# Editing a nanobody against the integrase regulator RinA

Target, integrase regulator RinA: MDKFTKQFIEKQLMDYPKMDEYIMHRRLELKYPIGQEDENIGGSSSGNISNPTERTVMTIHSDKRLTQLEKTKDAIEKVLDTLDTNAYALVELRYWTKPQTRTWVGVAKEIGYSERQCYNVRDLIIENIGKELGMA

Starting nanobody, numbered sequentially rather than by an antibody scheme: EVQLVESGGGVVQPGGSLRLSCAASGSSFSGQTVAWYRQAPGKQRELVALILSRGITISADSVKGRFTISRVNAKDTVYLQMNSLRPEDTALYYCYMWVNRRGSFRDYWGQGTLVTVSS

Predicted structure:
């Protein structure tokens, strides 16, 4: 797995607690686009959509950003469901618990891992999320 | 609606002990991250101890060995056992909880319970 893909997945994991909020926000943007023009269809080529509600549903369904958010959330959840107590605590302490200043040395000390064990567990979690997303 | 209610605060002499309790209404503590924070007058709120969603407990260095967080699922209550209390432990103690819903986490604070350690 290349460095940029690893950084992307780690960012998604850090943002995971807010992903339902991000998904809801995107759905509202698609439902209530800025202005009175119907910009949510990505152009005027959809001649088969016969009413505003059906057109809104088709736009939400086809939105690549919303689809990626939902796929990423699902991939993270599948991997989280496989974690043992210590691996889950690693994710909680490193990514989801404030303050964000907790170093990997600090995480290792709190859960009884070596620093190398923390890096190995982190890398395995990231790799498995990447596999779920088809990025491995 | 989730509400957290702390109890067990009071006045105690140095070297004494107190047991703080936090009860939730509208939610269960099972499977949630729960913590105790404290705020002394004129200082920022600081983490004292936490119990992670799957049961690992962590205490701040300043209270390690003296304070113990625990959860009793049958009573739906989180405790902070405070031993060997010192004057610098004087603060308003807050219960804090993360409600872990897949992809949507919410946090809640109690109103606090006062602990005074003085001779």
């Amino acid at each position: 797995m290349d460095k940029f893909t690893k950084q992307f997945i780690e960012k998604q994991l850090m943002d995971y607690p807010k992903m339902d909020e991000y998904i809801m926000h995107r759905r509202l943007e698609l439902k209530y686009p800025i202005g009175q023009e119907d910009e949510n269809i990505g152009g005027s080529s959809s001649g088969n959509i016969s009413n505003p509600t059906e057109r809104t549903v088709m736009t939400i369904h086809s939105d690549k950003r919303l689809t990626q958010l939902e796929k990423t959330k699902d991939a993270i959840e599948k991997v989280l469901d496989t974690l043992d107590t210590n691996a889950y605590a690693l994710v909680e302490l490193r990514y989801w618990t404030k303050p964000q200043t907790r170093t990997w040395v600090g995480v290792a000390k709190e859960i009884g891992y070596s620093e190398r064990q923390c890096y190995n567990v982190r890398d395995l979690i990231i790799e498995n999320i990447g596999k779920e997303l088809g990025m491995a | 609606e989730v509400q957290l209610v702390e109890s067990g605060g009071g006045v105690v002499q140095p070297g004494g002990s107190l047991r703080l309790s936090c009860a939730a209404s509208g939610s269960s503590f099972s499977g949630q991250t729960v913590a105790w924070y404290r705020q002394a007058p004129g200082k920022q709120r600081e983490l004292v101890a936490l119990i992670l969603s799957r049961g690992i407990t962590i205490s701040a260095d300043s209270v390690k060995g003296r304070f113990t967080i625990s959860r009793v699922n049958a009573k739906d209550t989180v405790y902070l056992q405070m031993n060997s209390l010192r004057p610098e432990d004087t603060a308003l103690y807050y219960c804090y909880m993360w409600v872990n819903r897949r992809g949507s986490f919410r946090d809640y604070w109690g109103q606090g319970t006062l602990v005074t350690v003085s001779s």

All structures and binding effects described here are computed predictions, not experimental measurements.

## CDR2 and the surface around target Glu92

Does the S53D/I56L/G103S variant outperform the starting design, the first reference, in binding RinA?

Prediction: No, it should underperform by far. No reliable complex emerges. In the reference, binder Ser53 hydrogen-bonds to target Glu92, Ile56 rests on target Thr85, and the Gly103 backbone bonds to target Tyr16 and Asp20. Aspartate beside Glu92 would pair two negative charges, a plausible but unisolated cause.

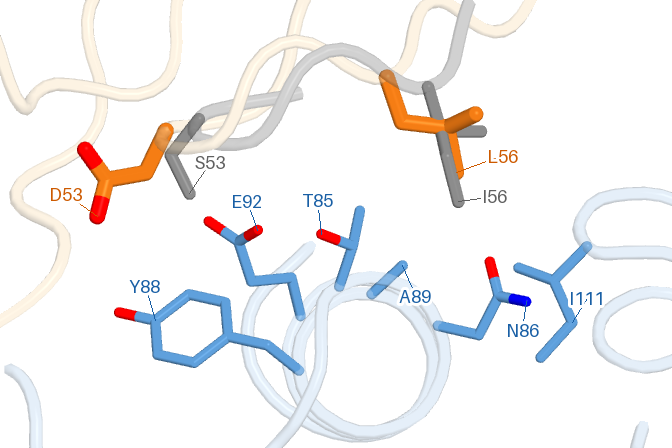
I56L and S53D near target Thr85 and Glu92, with old side chains gray, new ones orange and target residues blue. In every panel, a dashed line is a polar contact in that particular model; the discussion ignores those that don't recur across predictions.

Should S53N/G103S bind worse than the reference?

Prediction: Yes, far worse binding is expected, with no dependable binding mode. Asparagine is neutral, so charge repulsion cannot explain both results. The shared G103S edit may be harmful, or binder position 53 may need serine's small hydroxyl group.

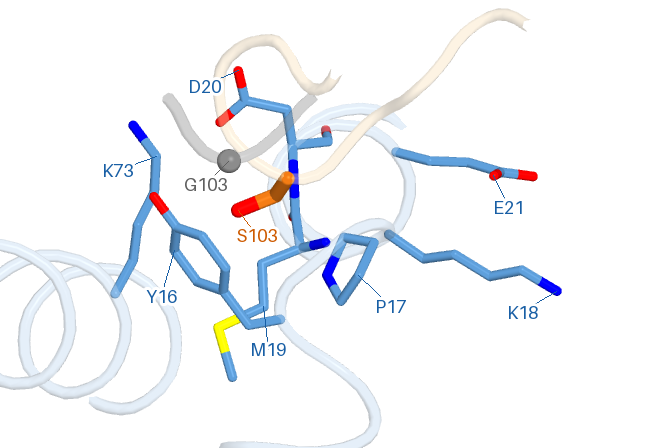
G103S, overlaid on the reference pose, beside target Tyr16, Met19 and Asp20.

L52Q/R54F/I58V: keep or toss?

Prediction: Toss; modelled binding worsens sharply and the binder's placement is uncertain. Glutamine puts a polar amide where binder Leu52 lay against target Ala89, Glu92 and Leu93. Phenylalanine cannot reproduce the hydrogen bond from binder Arg54 to the target Leu83 backbone. Either loss could matter.

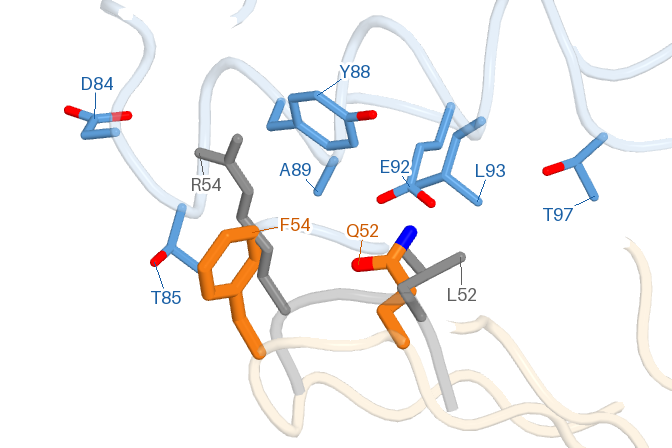
R54F and L52Q, overlaid on the reference pose, near target Thr85, Tyr88 and Leu93.

Does V34T/I58V reduce affinity for RinA?

Prediction: No, computed affinity increases, and this variant becomes the reference. Binder Val58 meets target Leu93 and Glu110 just as isoleucine did, while position 34 has no consistent target contact before or after. Elsewhere, binder Trp98 gains contact with target Pro17. These contacts do not clearly explain the gain.

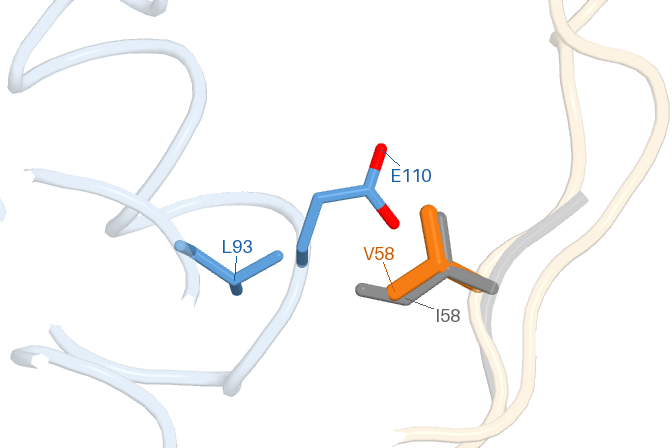
I58V beside target Leu93 and Glu110.

## CDR3, target Tyr16 to Asp20, and the flanking contacts

What is the binding consequence of W98Y/G103N/S104I?

Prediction: Reduced binding in the model. Binder Tyr98 only grazes target Pro17 and Trp96, which tryptophan covered. Asn103 touches target Asp20 but lacks glycine's backbone hydrogen bonds, and Ile104 loses serine's contact with that aspartate. Binder Arg102 also loses its salt bridge to target Asp81, suggesting that the whole loop sits less well.

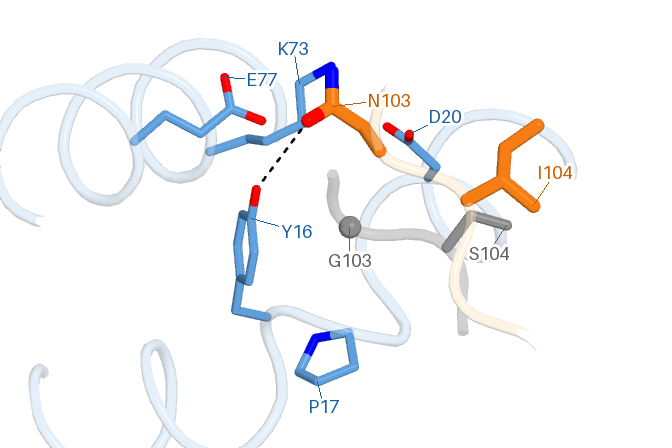
G103N and S104I near target Tyr16, Pro17 and Asp20.

Is it fair to say that L52I/D107S outperforms the reference?

Prediction: No, it is expected to fall far behind, and no trustworthy complex forms. Serine removes the charge that paired binder Asp107 with target Lys98. Isoleucine keeps position 52 hydrophobic but branches nearer the backbone, which may fit target Ala89 and Leu93 less well.

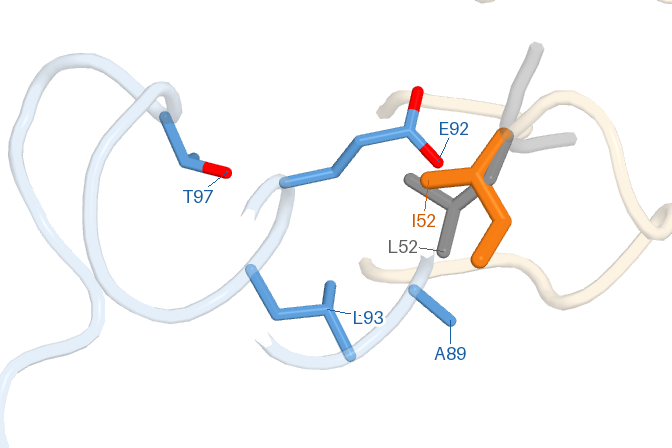
L52I beside target Ala89, Glu92 and Leu93.

Should W98L/G103A bind worse than the reference?

Prediction: No, it should bind far better, and it becomes the reference. Binder Ala103 retains glycine's backbone bonds, adds one to target Met19, and nestles among target Tyr16, Met19, Asp20 and Lys73. Leu98 only brushes target Trp96, but binder Tyr37 now reaches target Lys98, and Asn100 bonds to target Tyr88. The new methyl group may fill a small hollow, while less bulk at 98 may let the binder settle. Neither edit can take sole credit.

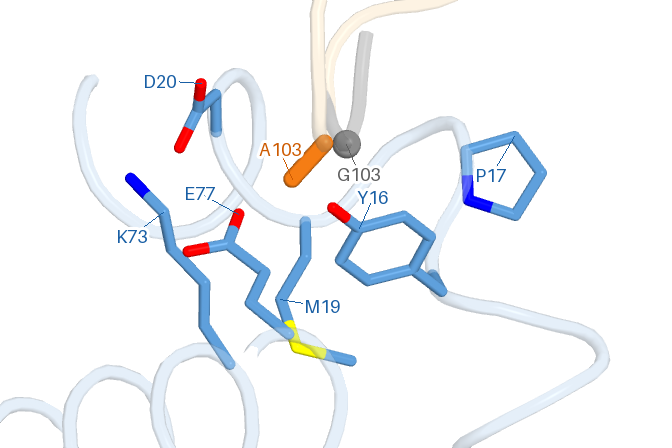
G103A among target Tyr16, Met19, Asp20 and Lys73.

I56V/A103M/S104Y: keep or toss?

Prediction: Toss; predicted binding is much weaker. Of alanine's contacts, binder Met103 has only a backbone bond to target Asp20, which Tyr104 just skims. Val56 touches target Ala89 instead of Thr85 and Asn86, and binder Asn100 and Phe105 lose hydrogen bonds. Methionine may be too long for the hollow, displacing the loop.

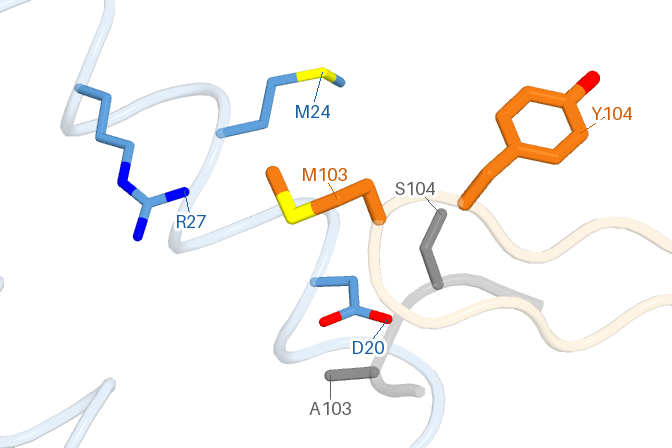
A103M and S104Y near target Asp20, Met24 and Arg27, with the reference binder overlaid on the new pose.

## The three binder loops across the target face

Does T33A/L50G/L98G reduce affinity?

Prediction: Yes, expected affinity falls steeply, and the binder finds no convincing position. Alanine lacks the hydroxyl through which binder Thr33 bonded to target Glu92. Both leucines touched the target only lightly, but two glycines could loosen the binder's own structure.

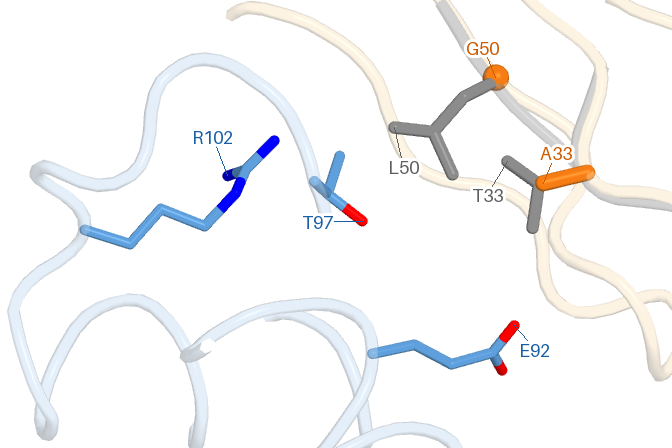
T33A and L50G, overlaid on the reference pose, near target Glu92, Thr97 and Arg102.

How does N100K/R102G/R106T affect binding?

Prediction: Modelled binding is enhanced, making this the reference. Binder Lys100 trades asparagine's hydrogen bond to target Tyr88 for a salt bridge with target Glu92. Gly102 gives up arginine's salt bridges to target Glu77 and Asp81, and position 106 makes no lasting contact either way. The new charge pair may outweigh those lost, although the edits are not separated.

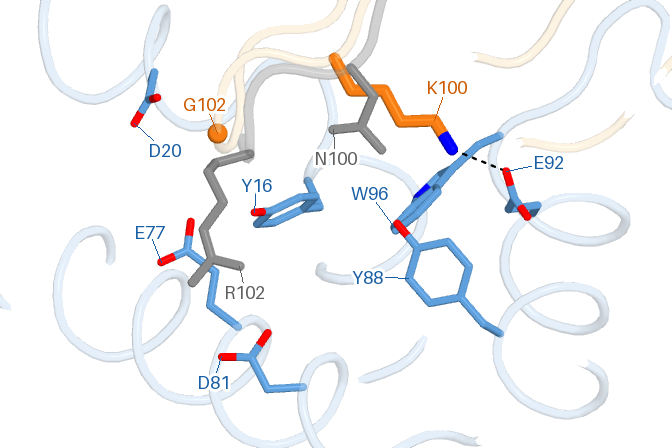
R102G and N100K near target Glu77, Asp81, Tyr88 and Glu92.

Does R54Y/D107A outperform the reference?

Prediction: No, it should do far worse, with no reliable binding mode. The edits remove the arginine that bonded to the target Leu83 backbone and the aspartate that paired with target Lys98. Both also disappear in earlier losing variants, which suggests, without proving, that these polar links matter.

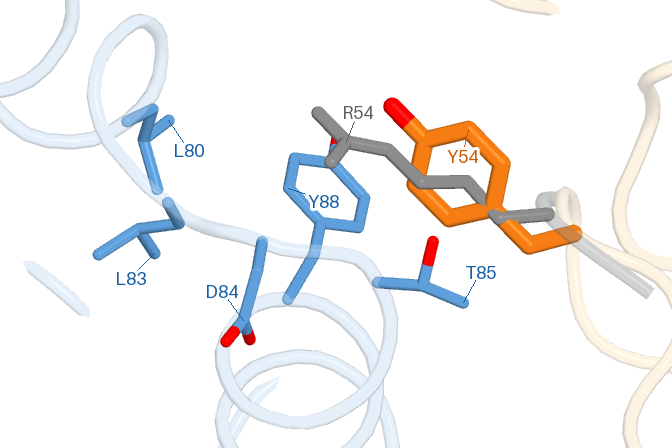
R54Y beside target Leu83, Thr85 and Tyr88.

Should S53Y/A103V bind worse than the reference?

Prediction: Yes, far worse in the model, which cannot place the binder with confidence. Tyrosine is much larger than the serine that bonded to target Glu92, and branched valine may crowd alanine's niche by target Tyr16 and Met19. Excess bulk at either site is plausible.

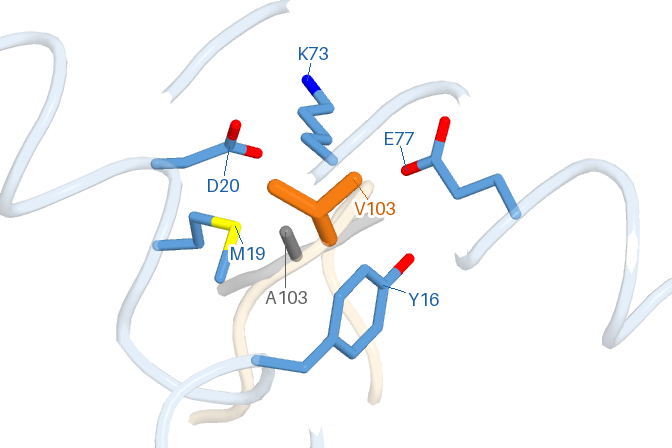
A103V, overlaid on the reference pose, among target Tyr16, Met19, Asp20 and Lys73.

T57S/F105N: keep or toss?

Prediction: Toss; computed binding worsens greatly. Binder Phe105 lay against target Tyr16, Pro17 and Trp96, whereas asparagine touches only Pro17 and loses the backbone bond to it. The binder shifts, and its Lys100 no longer pairs with target Glu92. Position 57 hardly meets the target in either form, so the missing aromatic ring is the likelier cause.

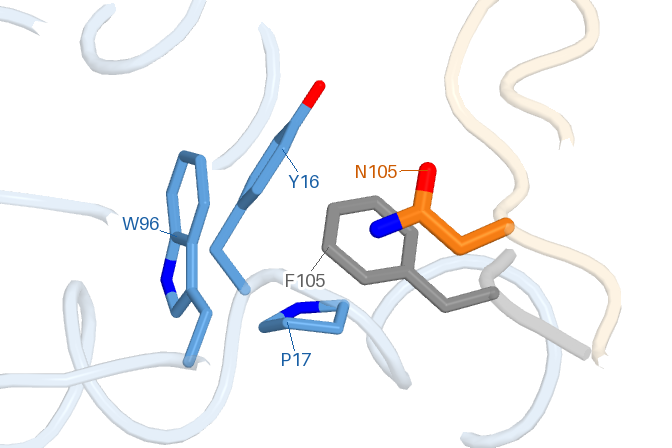
F105N beside target Tyr16, Pro17 and Trp96.

Does L98Y/G102R reduce affinity?

Prediction: Yes, predicted affinity drops a long way, and no credible complex results. Binder Leu98 and Gly102 made only glancing contacts, which explain little. Earlier references accommodate Arg102, while Tyr98 appears in another losing variant, so suspicion leans toward tyrosine. Arginine might also be less welcome near binder Lys100.

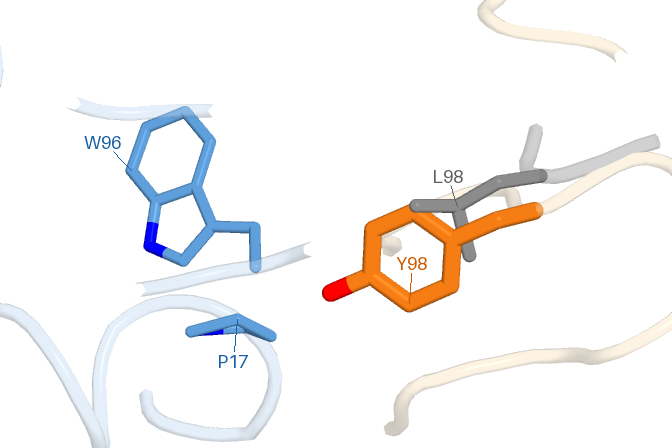
L98Y, overlaid on the reference pose, near target Pro17 and Trp96.

What does T33E/L52F do to binding?

Prediction: Greatly reduced binding is expected, with no well-defined placement. Glutamate brings a negative charge to where binder Thr33 bonded to target Glu92, and phenylalanine may overfill leucine's space against target Ala89 and Leu93. Repulsion and crowding could both contribute.

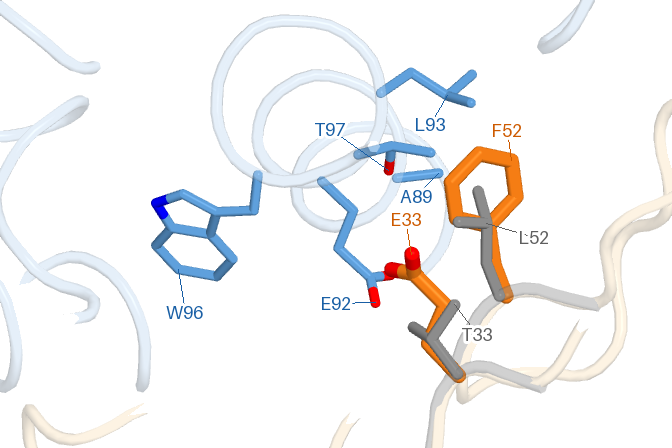
L52F and T33E, overlaid on the reference pose, near target Ala89, Glu92 and Leu93.

Does V58I/A103G/D107E outperform the reference?

Prediction: No, computed performance is about on par, and the reference stays. Binder Ile58 keeps the contacts with target Leu93 and Glu110, and Glu107 preserves the salt bridge to target Lys98. Gly103 loses alanine's packing but holds its backbone bonds, while binder Gly102 gains one to target Tyr16. Backbone pairing may therefore matter more here than the methyl group, unless the other edits compensate.

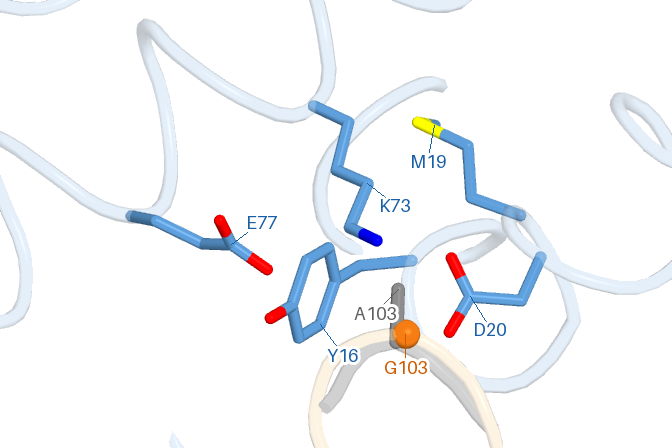
A103G among target Tyr16, Met19, Asp20 and Lys73.

## The whole interface

The best design carries V34T/I58V/W98L/N100K/R102G/G103A/R106T and is predicted to bind far better than the start, with a confidently modelled interface.

Final nanobody: EVQLVESGGGVVQPGGSLRLSCAASGSSFSGQTTAWYRQAPGKQRELVALILSRGITVSADSVKGRFTISRVNAKDTVYLQMNSLRPEDTALYYCYMLVKRGASFTDYWGQGTLVTVSS

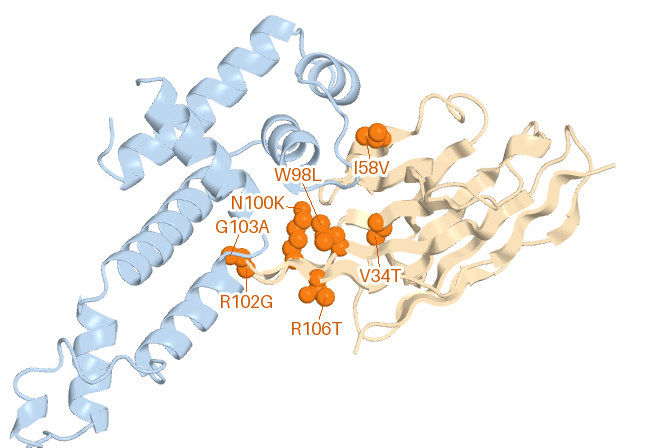
The final complex, with RinA pale blue, the binder pale orange and side chains that differ from the start as orange spheres.

The predictions favor a binder that surrounds target Glu92 with small hydrogen-bond donors and a positive charge: Thr33, Ser53 and Lys100. Nearby, binder Leu52, Ile56 and valine or isoleucine at 58 supply aliphatic packing, while Arg54 reaches the target backbone. In CDR3, they favor alanine or glycine at 103 for backbone pairing with target Met19 and Asp20, an aromatic ring at 105 against target Tyr16, Pro17 and Trp96, and an acidic residue at 107 facing target Lys98.

Because the edits come in groups, the cautions are inferences. The predictions argue against acidic residues near target Glu92, anything larger than alanine at binder position 103, replacing Leu52 or Ser53, aromatics at 54, tyrosine at 98, and losing the ring at 105 or the charge at 107.